A small patch of threonines and exposed backbone, bordered by arginines, a histidine and a tryptophan, asks a binder to satisfy polar groups while also covering flat rings. This is the problem posed by a site on the Cupin 2 conserved barrel domain protein from the Terrabacteria group, and the binder here is a nanobody. Every structure and every effect on binding below is computed rather than measured.

Target: MQVIRKGSAPVERGTTFTGETTLERYLAGGAEGISLSVVHFKDGSRTHWHEHPGEQILFILEGRGRVGTEDEEIEVGPGDVIYTGPGERHWHGAAPGASMTHISITRGGPPVWGEPPE

Starting nanobody: EVQLQESGGGLVQAGGSLRLSCAASGRISSDYVFGWFRQAPGKEREFVAEINLKYDSTYYADSVKGRFTISRDNAKNTVYLQMNSLKPEDTAVYYCAAAEVYRGVYSYWGQGTQVTVSS

Predicted complex (target, then binder):
């Protein structure tokens, strides 16, 4: 059993976002394990399009978020859960003019990053 | 393994301009993001600008928008920071940084170059 305290991970700027986004990486499970990060989106920042080799779960902690696939875009808020399956191409982030914080849980290794969303 | 070397820093009067260069060596591909950070004495290092080499998308800190421009030279493995309308608060050590896209954070850092803006 391992307890990892809030605030114990360094806050780092992410590089695959459309604006200011920082993240705290609490678990780095690699290809075999579970990775967990807390991600802070500022001022409408969003991920680039991406997909994971495994599953991704997002849990919205604070603010107003938006998630998108090729077929739909959905606004999300605190307490909402977003699930994406292996290979499902999507983006997520803060709603326009808003900030948002979520937990990201992934399995199966690093994502494949694409272009910024429109 | 990537090595980064900054150049172009120096002393300049307020309102003036400087261009910083970051020469990259080692294994570089379009799957990199390059950025500039700065650190003033007694302050934490802060983000300045970044460029994604595959999409040529750029992002800037609010404090430098409209004054600074990040760019790259496709032939030279070099990233530039053009700094215009410089202010005394731009005084800092400027660091070039690079990230492999799949890692999502900056992993490679240069040694830094001093920029000093006098009133």
């Amino acid at each position: 059993m391992q307890v990892i305290r809030k605030g114990s991970a360094p806050v780092e700027r992410g590089t695959t976002f459309t604006g200011e986004t920082t993240l705290e990486r609490y678990l780095a499970g690699g290809a075999e394990g579970i990775s967990l990060s807390v991600v802070h989106f500022k001022d409408g920042s969003r991920t680039h399009w991406h997909e994971h080799p495994g599953e991704q779960i997002l849990f919205i902690l604070e603010g107003r978020g938006r998630v998108g696939t090729e077929d739909e875009e959905i606004e999300v808020g605190p307490g909402d859960v977003i699930y994406t399956g292996p290979g499902e191409r999507h983006w997520h982030g803060a709603a326009p003019g808003a900030s948002m914080t979520h937990i990201s849980i992934t399995r199966g290794g690093p994502p494949v990053w694409g272009e910024p969303p429109e | 393994e990537v090595q980064l070397q900054e150049s172009g820093g120096g002393l300049v009067q307020a309102g003036g301009s400087l261009r910083l260069s970051c020469a990259a060596s080692g294994r570089i591909s379009s799957d990199y993001v390059f950025g500039w950070f700065r650190q003033a004495p007694g302050k934490e290092r802060e983000f300045v600008a970044e460029i994604n080499l595959k999409y040529d998308s750029t992002y800037y800190a609010d404090s430098v928008k409209g004054r600074f421009t990040i760019s790259r030279d496709n032939a030279k493995n070099t990233v530039y920071l053009q700094m215009n309308s410089l202010k005394p608060e731009d005084t800092a050590v400027y660091y070039c940084a690079a990230a492999e896209v799949y890692r999502g954070v900056y992993s490679y850092w240069g040694q830094g170059t001093q920029v000093t803006v006098s009133s």

Numbering runs sequentially along each chain and follows no antibody scheme. At the outset, the binder's E50 forms a salt bridge with target R13, while its V33, A99, G104 and Y106 gather around target T15. Each mutant is made from the best design so far, called the template.

The first mutant, S57G+V101I, alters a CDR2 serine that grazes target H48 and a CDR3 valine that rests on target W113. It is a poorer predicted binder. The model cannot place it reliably, so contacts do not reveal which edit is responsible.

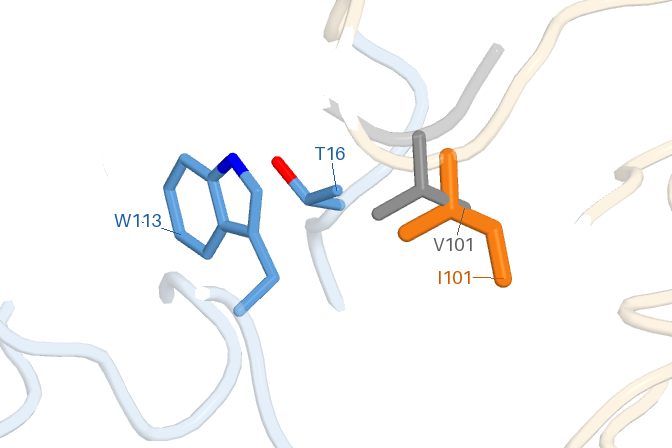
V101I near target T16 and W113, with the old side chain gray, the new one orange and target residues blue. Dashes in these pictures mark polar contacts in a single prediction; the description keeps to bonds found in a majority of the models.

V33H+R103W replaces the CDR1 valine lying against target T15 and the CDR3 arginine whose backbone hydrogen-bonds to target R25. The pair is predicted to diminish binding. No dependable arrangement of the complex emerges, and the cause stays open.

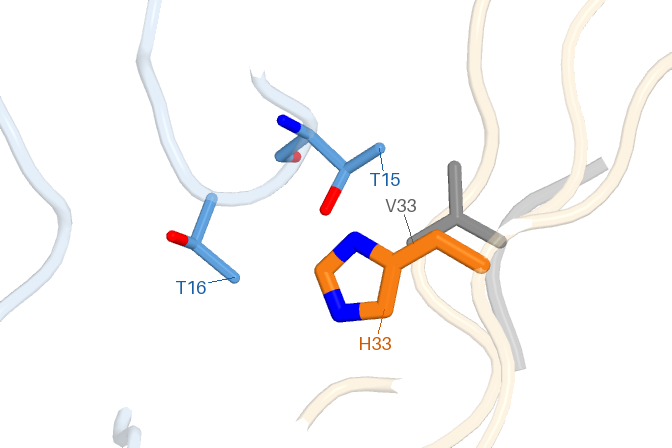
V33H beside target T15 and T16.

V101F puts an aromatic ring in place of the valine on target W113. The modelled interface improves, and this mutant becomes the template. F101 touches target T15, T16 and H48 as well as W113, although binder Y102 leaves target P110. The ring probably fills space that valine cannot span.

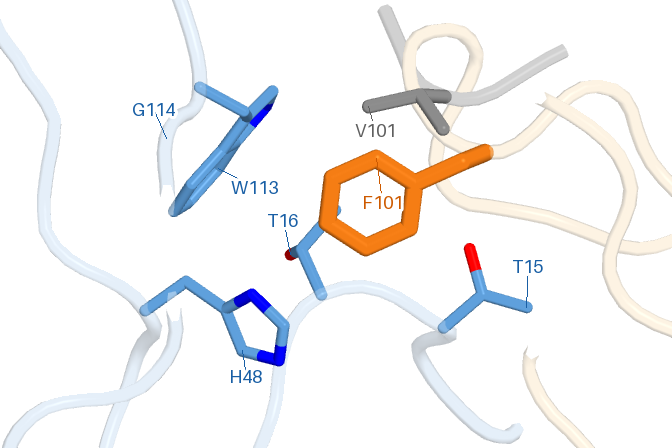
V101F among target T15, T16, H48 and W113.

In CDR2, N52R lengthens and charges a residue that only brushes target H48. The result is inferior by the score. R52 hydrogen-bonds to the backbone of target F17 but sits near target R13, and binder Y55 loses its bond to the backbone of target E115. Repulsion between the arginines may outweigh the new bond.

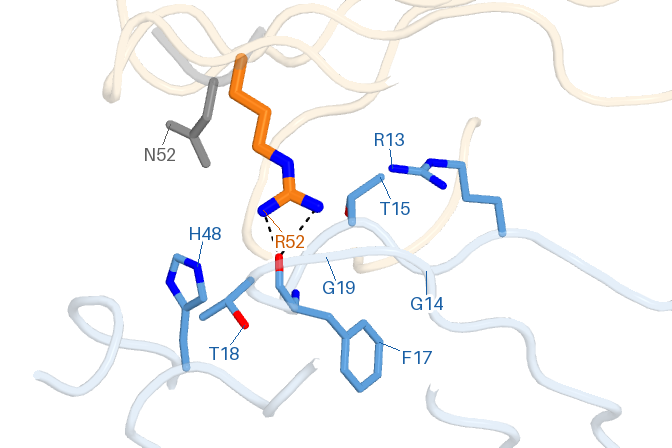
N52R with target R13, F17 and H48.

Y102Q exchanges a CDR3 tyrosine, which now leans on target W113, for glutamine. It is predicted to boost binding greatly and joins V101F in the template. Q102 still lies against W113 and also hydrogen-bonds to its backbone, while binder F101 gives up target T15. A flexible amide seems to suit this exposed stretch of strand better than a bulky ring.

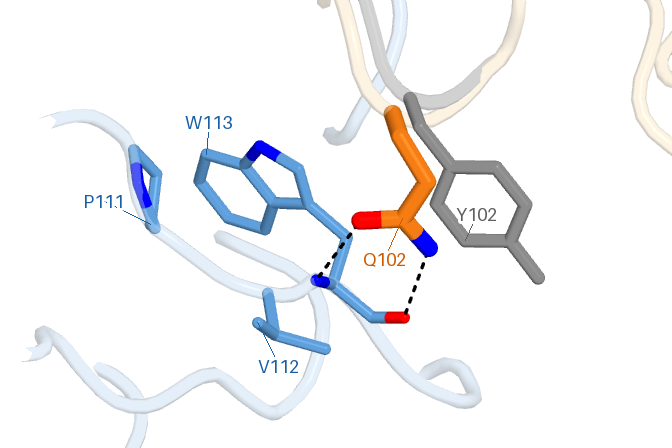
Y102Q alongside target P111, V112 and W113.

F101T places a small polar residue where phenylalanine contacts target T16, H48 and W113. The modelled interface deteriorates sharply. Threonine only skims T16 and W113, and binder Y59 loses a hydrogen bond to the backbone of target T18. Lost ring packing is the likely cause.

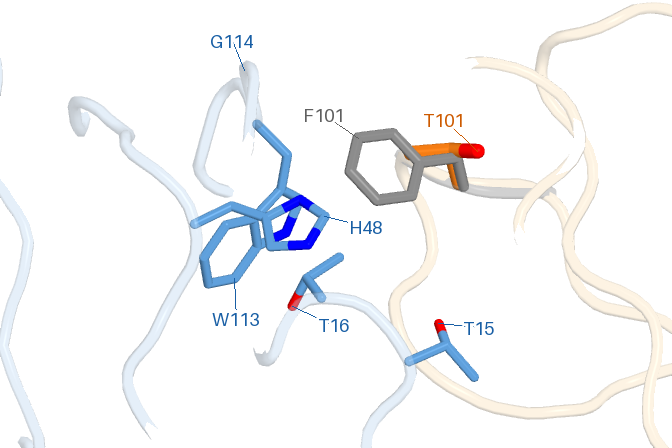
F101T facing target T16, H48 and W113.

G104N adds a side chain to the CDR3 glycine whose backbone hydrogen-bonds to target T15. Predicted binding is about the same, so the template keeps glycine. N104 bonds to target T16 and R25 and to the backbone of T15, but the backbone-to-backbone pairing disappears, as does binder Y59's bond to target T18. The gains may simply offset the losses.

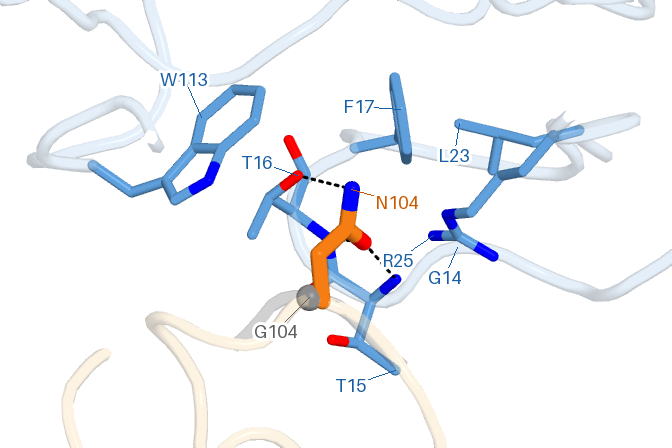
G104N near target T15, T16 and R25.

Q102Y+G104N repeats that edit beside target T15 and also replaces the glutamine bonded to target W113. This mutant is less likely to bind, by the model. N104 makes much the same bonds as before and binder F101 regains target T15, but Y102 hardly reaches W113. Since G104N alone is neutral, losing the glutamine probably explains the decline.

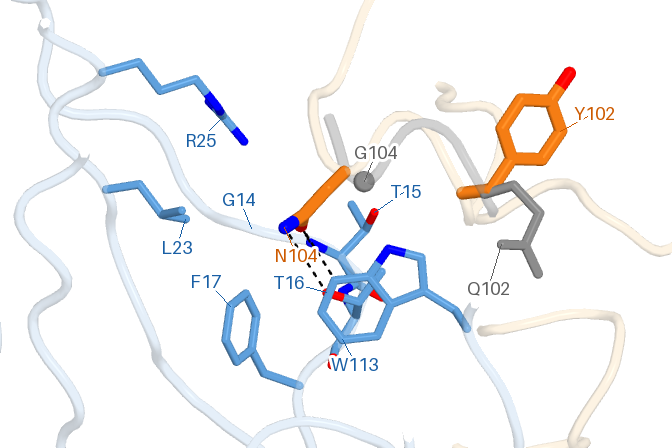
Q102Y+G104N with target T15, T16, R25 and W113.

F101I trades the ring against target T16, H48 and W113 for a branched aliphatic chain. It is a poorer predicted binder. Isoleucine makes only glancing contact with T16 and W113, and binder Y59 again loses its bond to target T18. Hydrophobicity apparently is not enough without the ring's reach and flat shape.

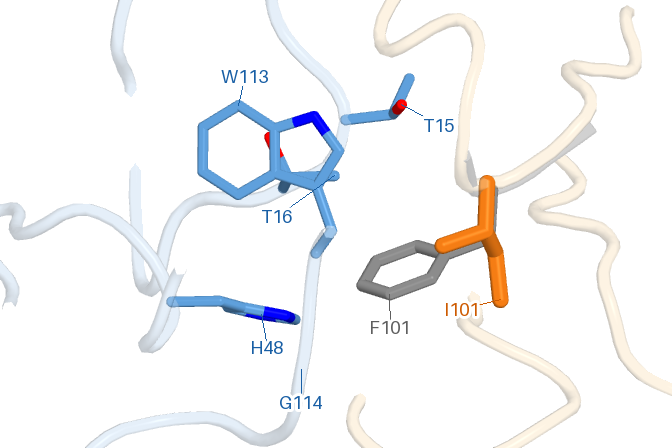
F101I amid target T16, H48 and W113.

V33T swaps a methyl for a hydroxyl on the CDR1 residue touching target T15. The edit is predicted to diminish binding. T33 still touches T15, so the contacts offer no explanation, though partly burying a hydroxyl could carry a cost.

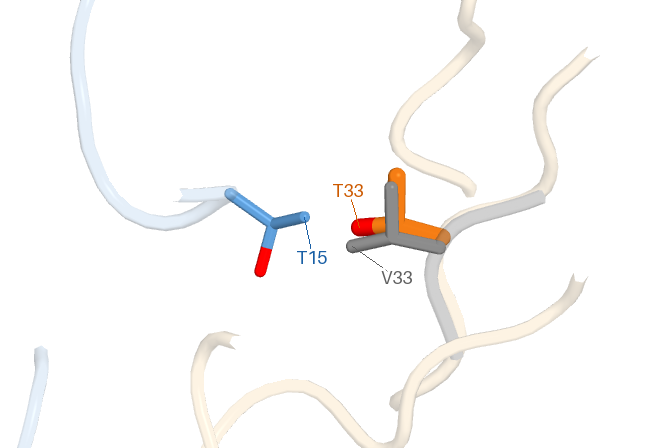
V33T next to target T15.

N52D turns the amide at the fringe of target T15 and H48 into an acid. By the score, it is inferior to the template. D52 retains only a faint contact with H48, and binder Y59's bond to target T18 is lost. A charge with no partner may not repay the water it sheds.

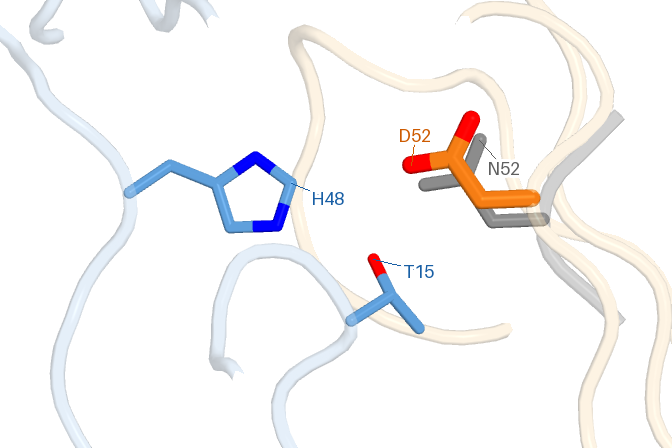
N52D close to target T15 and H48.

R103A truncates a CDR3 arginine that by now scarcely meets target R25. The prediction hardly moves, and the edit is not carried forward. A103 has no stable contact with the target, which suggests that the arginine side chain contributes little.

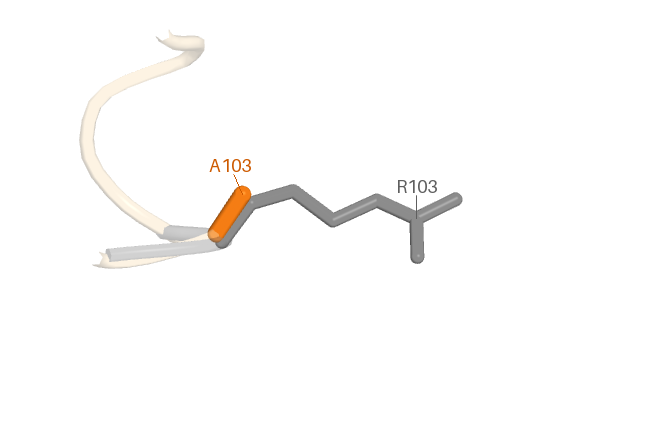
R103A, with no target residue close enough to be drawn.

Y59T+F101M removes two binder rings: Y59 in CDR2, which bonds to the backbone of target F17 and T18 and covers T18 and G19, and F101, which meets target T16, H48 and W113. The modelled interface deteriorates. T59 keeps only G19, and M101 only W113. Either loss could be responsible.

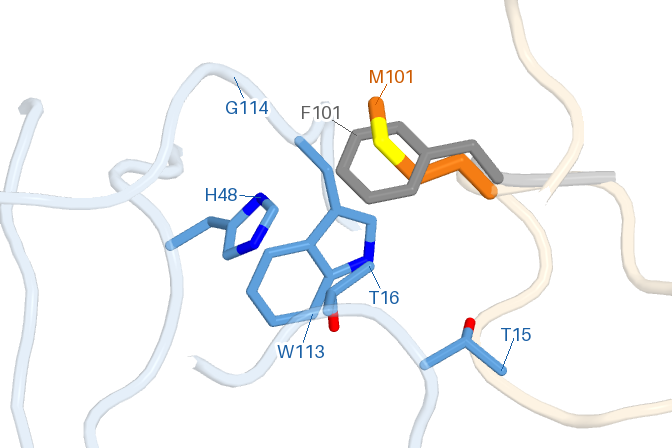
F101M with target T16, H48 and W113.

F101I+Q102Y changes both the ring on target T16, H48 and W113 and the amide bonded to the W113 backbone. The model finds this mutant far less likely to bind. It yields no trustworthy structure, but the result agrees with the earlier losses at these neighboring positions.

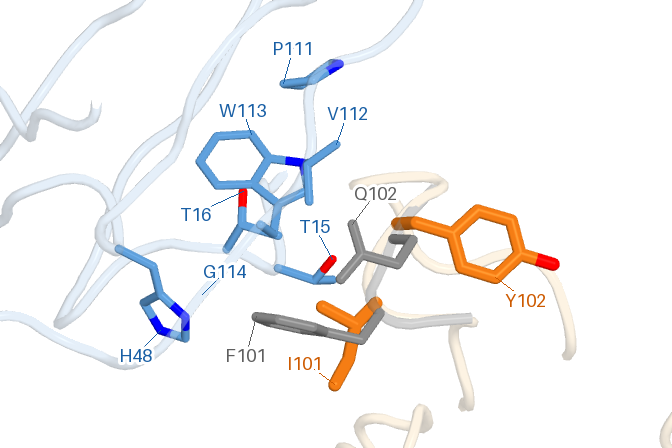
F101I+Q102Y near target T16, H48, V112 and W113.

A99P introduces proline early in CDR3, where alanine lightly touches target T15. It is a much poorer predicted binder. P99 settles against T15 and binder F37 reaches target R13, but binder F101 loses target T16, H48 and W113. Binder R103 gains a backbone bond to target R25, with their like charges now close. Proline's constrained backbone probably reshapes the loop and displaces the phenylalanine.

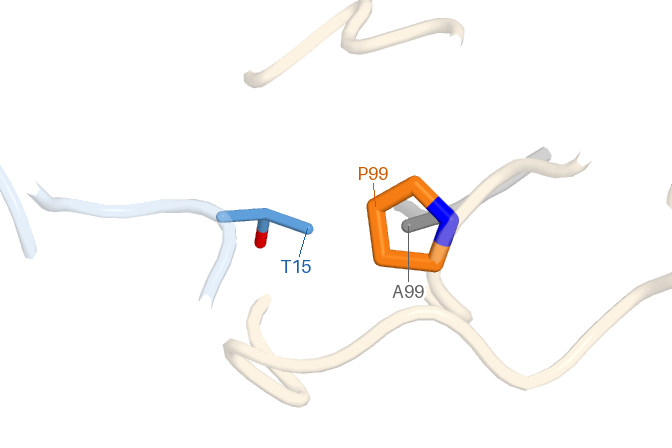
A99P beside target T15.

Y55F removes the hydroxyl from a CDR2 tyrosine that lies across target H48, G114, E115 and P116 and bonds to the backbone of G114 and E115. Predicted binding is essentially unchanged, and tyrosine stays. F55 keeps the packing without the hydrogen bonds, so the ring appears to do most of the work.

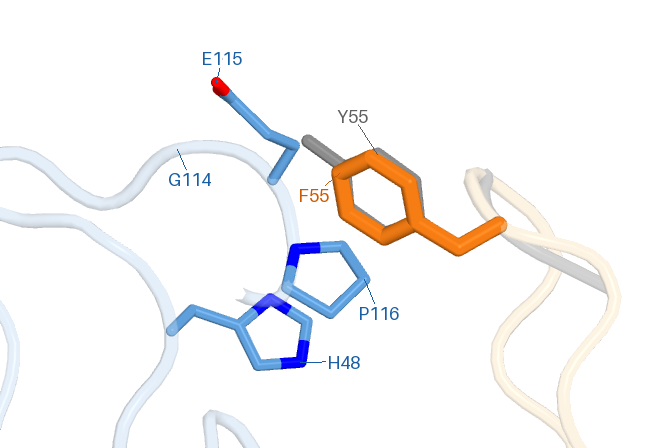
Y55F against target H48, G114, E115 and P116.

Y55W+G104Y enlarges that same ring and replaces the glycine paired with target T15. The mutant is level with the template by the score and is set aside. W55 preserves the packing but not the hydrogen bonds. Y104 keeps the backbone bonds while reaching target T16, P111 and W113, and binder V105 picks up target E12. Both positions seem to have room for bulk, though opposing effects could be cancelling.

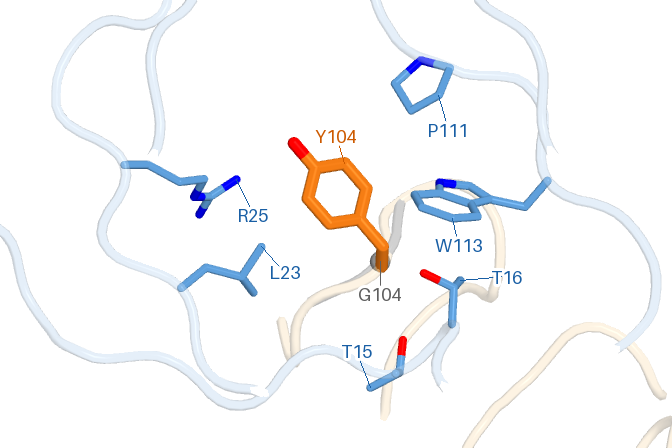
G104Y among target T15, T16, P111 and W113.

F101Y adds a hydroxyl to the ring seated against target T16, H48 and W113. The change is predicted to diminish binding. Y101 keeps those contacts and adds hydrogen bonds to target H48 and the backbone of G114, so the contacts alone do not account for the loss. Perhaps stripping water from the hydroxyl costs more than the bonds return.

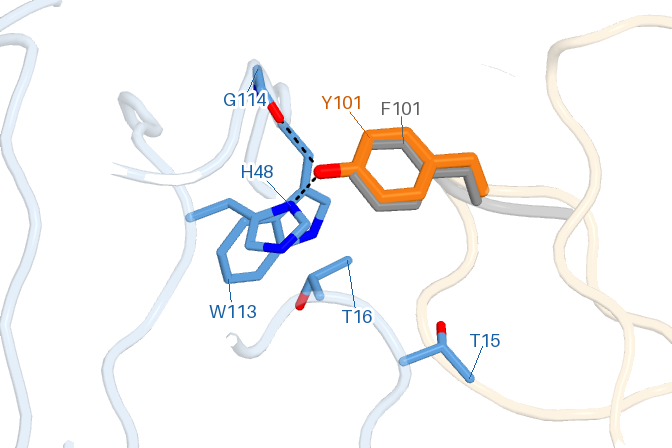
F101Y with target T16, H48, W113 and G114.

N52K+V105F alters two loosely engaged binder residues, the asparagine near target T15 and H48 and a CDR3 valine near target E12, T15 and R25. This mutant is a better predicted binder and becomes the template. K52 hydrogen-bonds to target H48 and the backbone of F17, while F105 lies against target G14, L23 and R25. Binder Y59 trades target T18 for E20. Lysine may fit where the broader arginine comes too near target R13, and the ring may fill vacant space, but neither edit is tested alone.

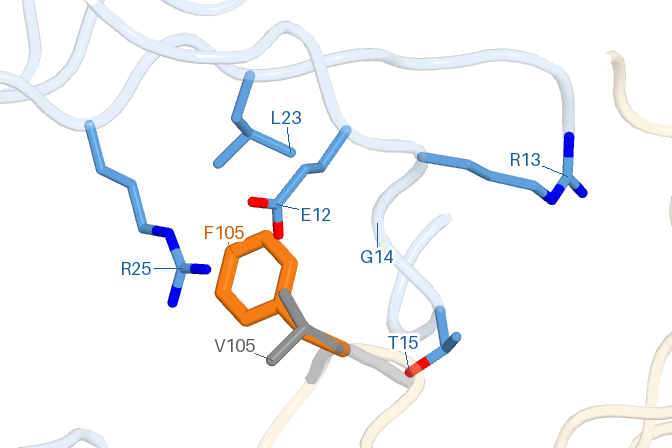
V105F near target E12, G14, L23 and R25.

The best design overall is N52K+V101F+Y102Q+V105F, a far better predicted binder than the starting nanobody, with a confidently modelled interface.

Final nanobody: EVQLQESGGGLVQAGGSLRLSCAASGRISSDYVFGWFRQAPGKEREFVAEIKLKYDSTYYADSVKGRFTISRDNAKNTVYLQMNSLKPEDTAVYYCAAAEFQRGFYSYWGQGTQVTVSS

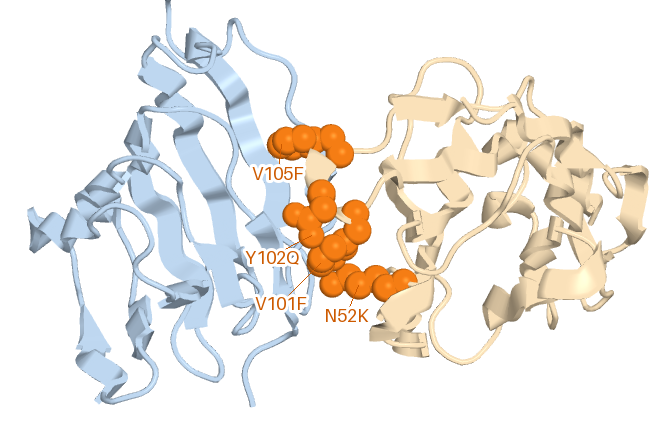
The whole final complex, with the target pale blue, the binder pale orange and the side chains that differ from the start as orange spheres.

Against this target, the predictions favor a CDR3 that grips target W113 with two neighboring residues. Binder position 101 does best with phenylalanine, whose unadorned ring also reaches target T16 and H48, and position 102 with glutamine, which bonds to the W113 backbone. Lysine at 52 and phenylalanine at 105 are favored as a pair. Around this core, binder F47 and E50 hold target R13, binder V33, Y106 and the backbone of G104 hold target T15, and binder Y59 covers target G19 and E20. An aromatic ring at binder position 55 seems sufficient without a hydroxyl, while 103 tolerates alanine and 104 accepts larger side chains.

The predictions disfavor smaller, aliphatic or hydroxyl-bearing residues at binder position 101, tyrosine at 102, proline at 99, a polar residue at 33, and arginine or aspartate at 52. They also caution against choosing an edit just for its extra hydrogen bonds, which bring no predicted gain at 104 and accompany a loss at 101.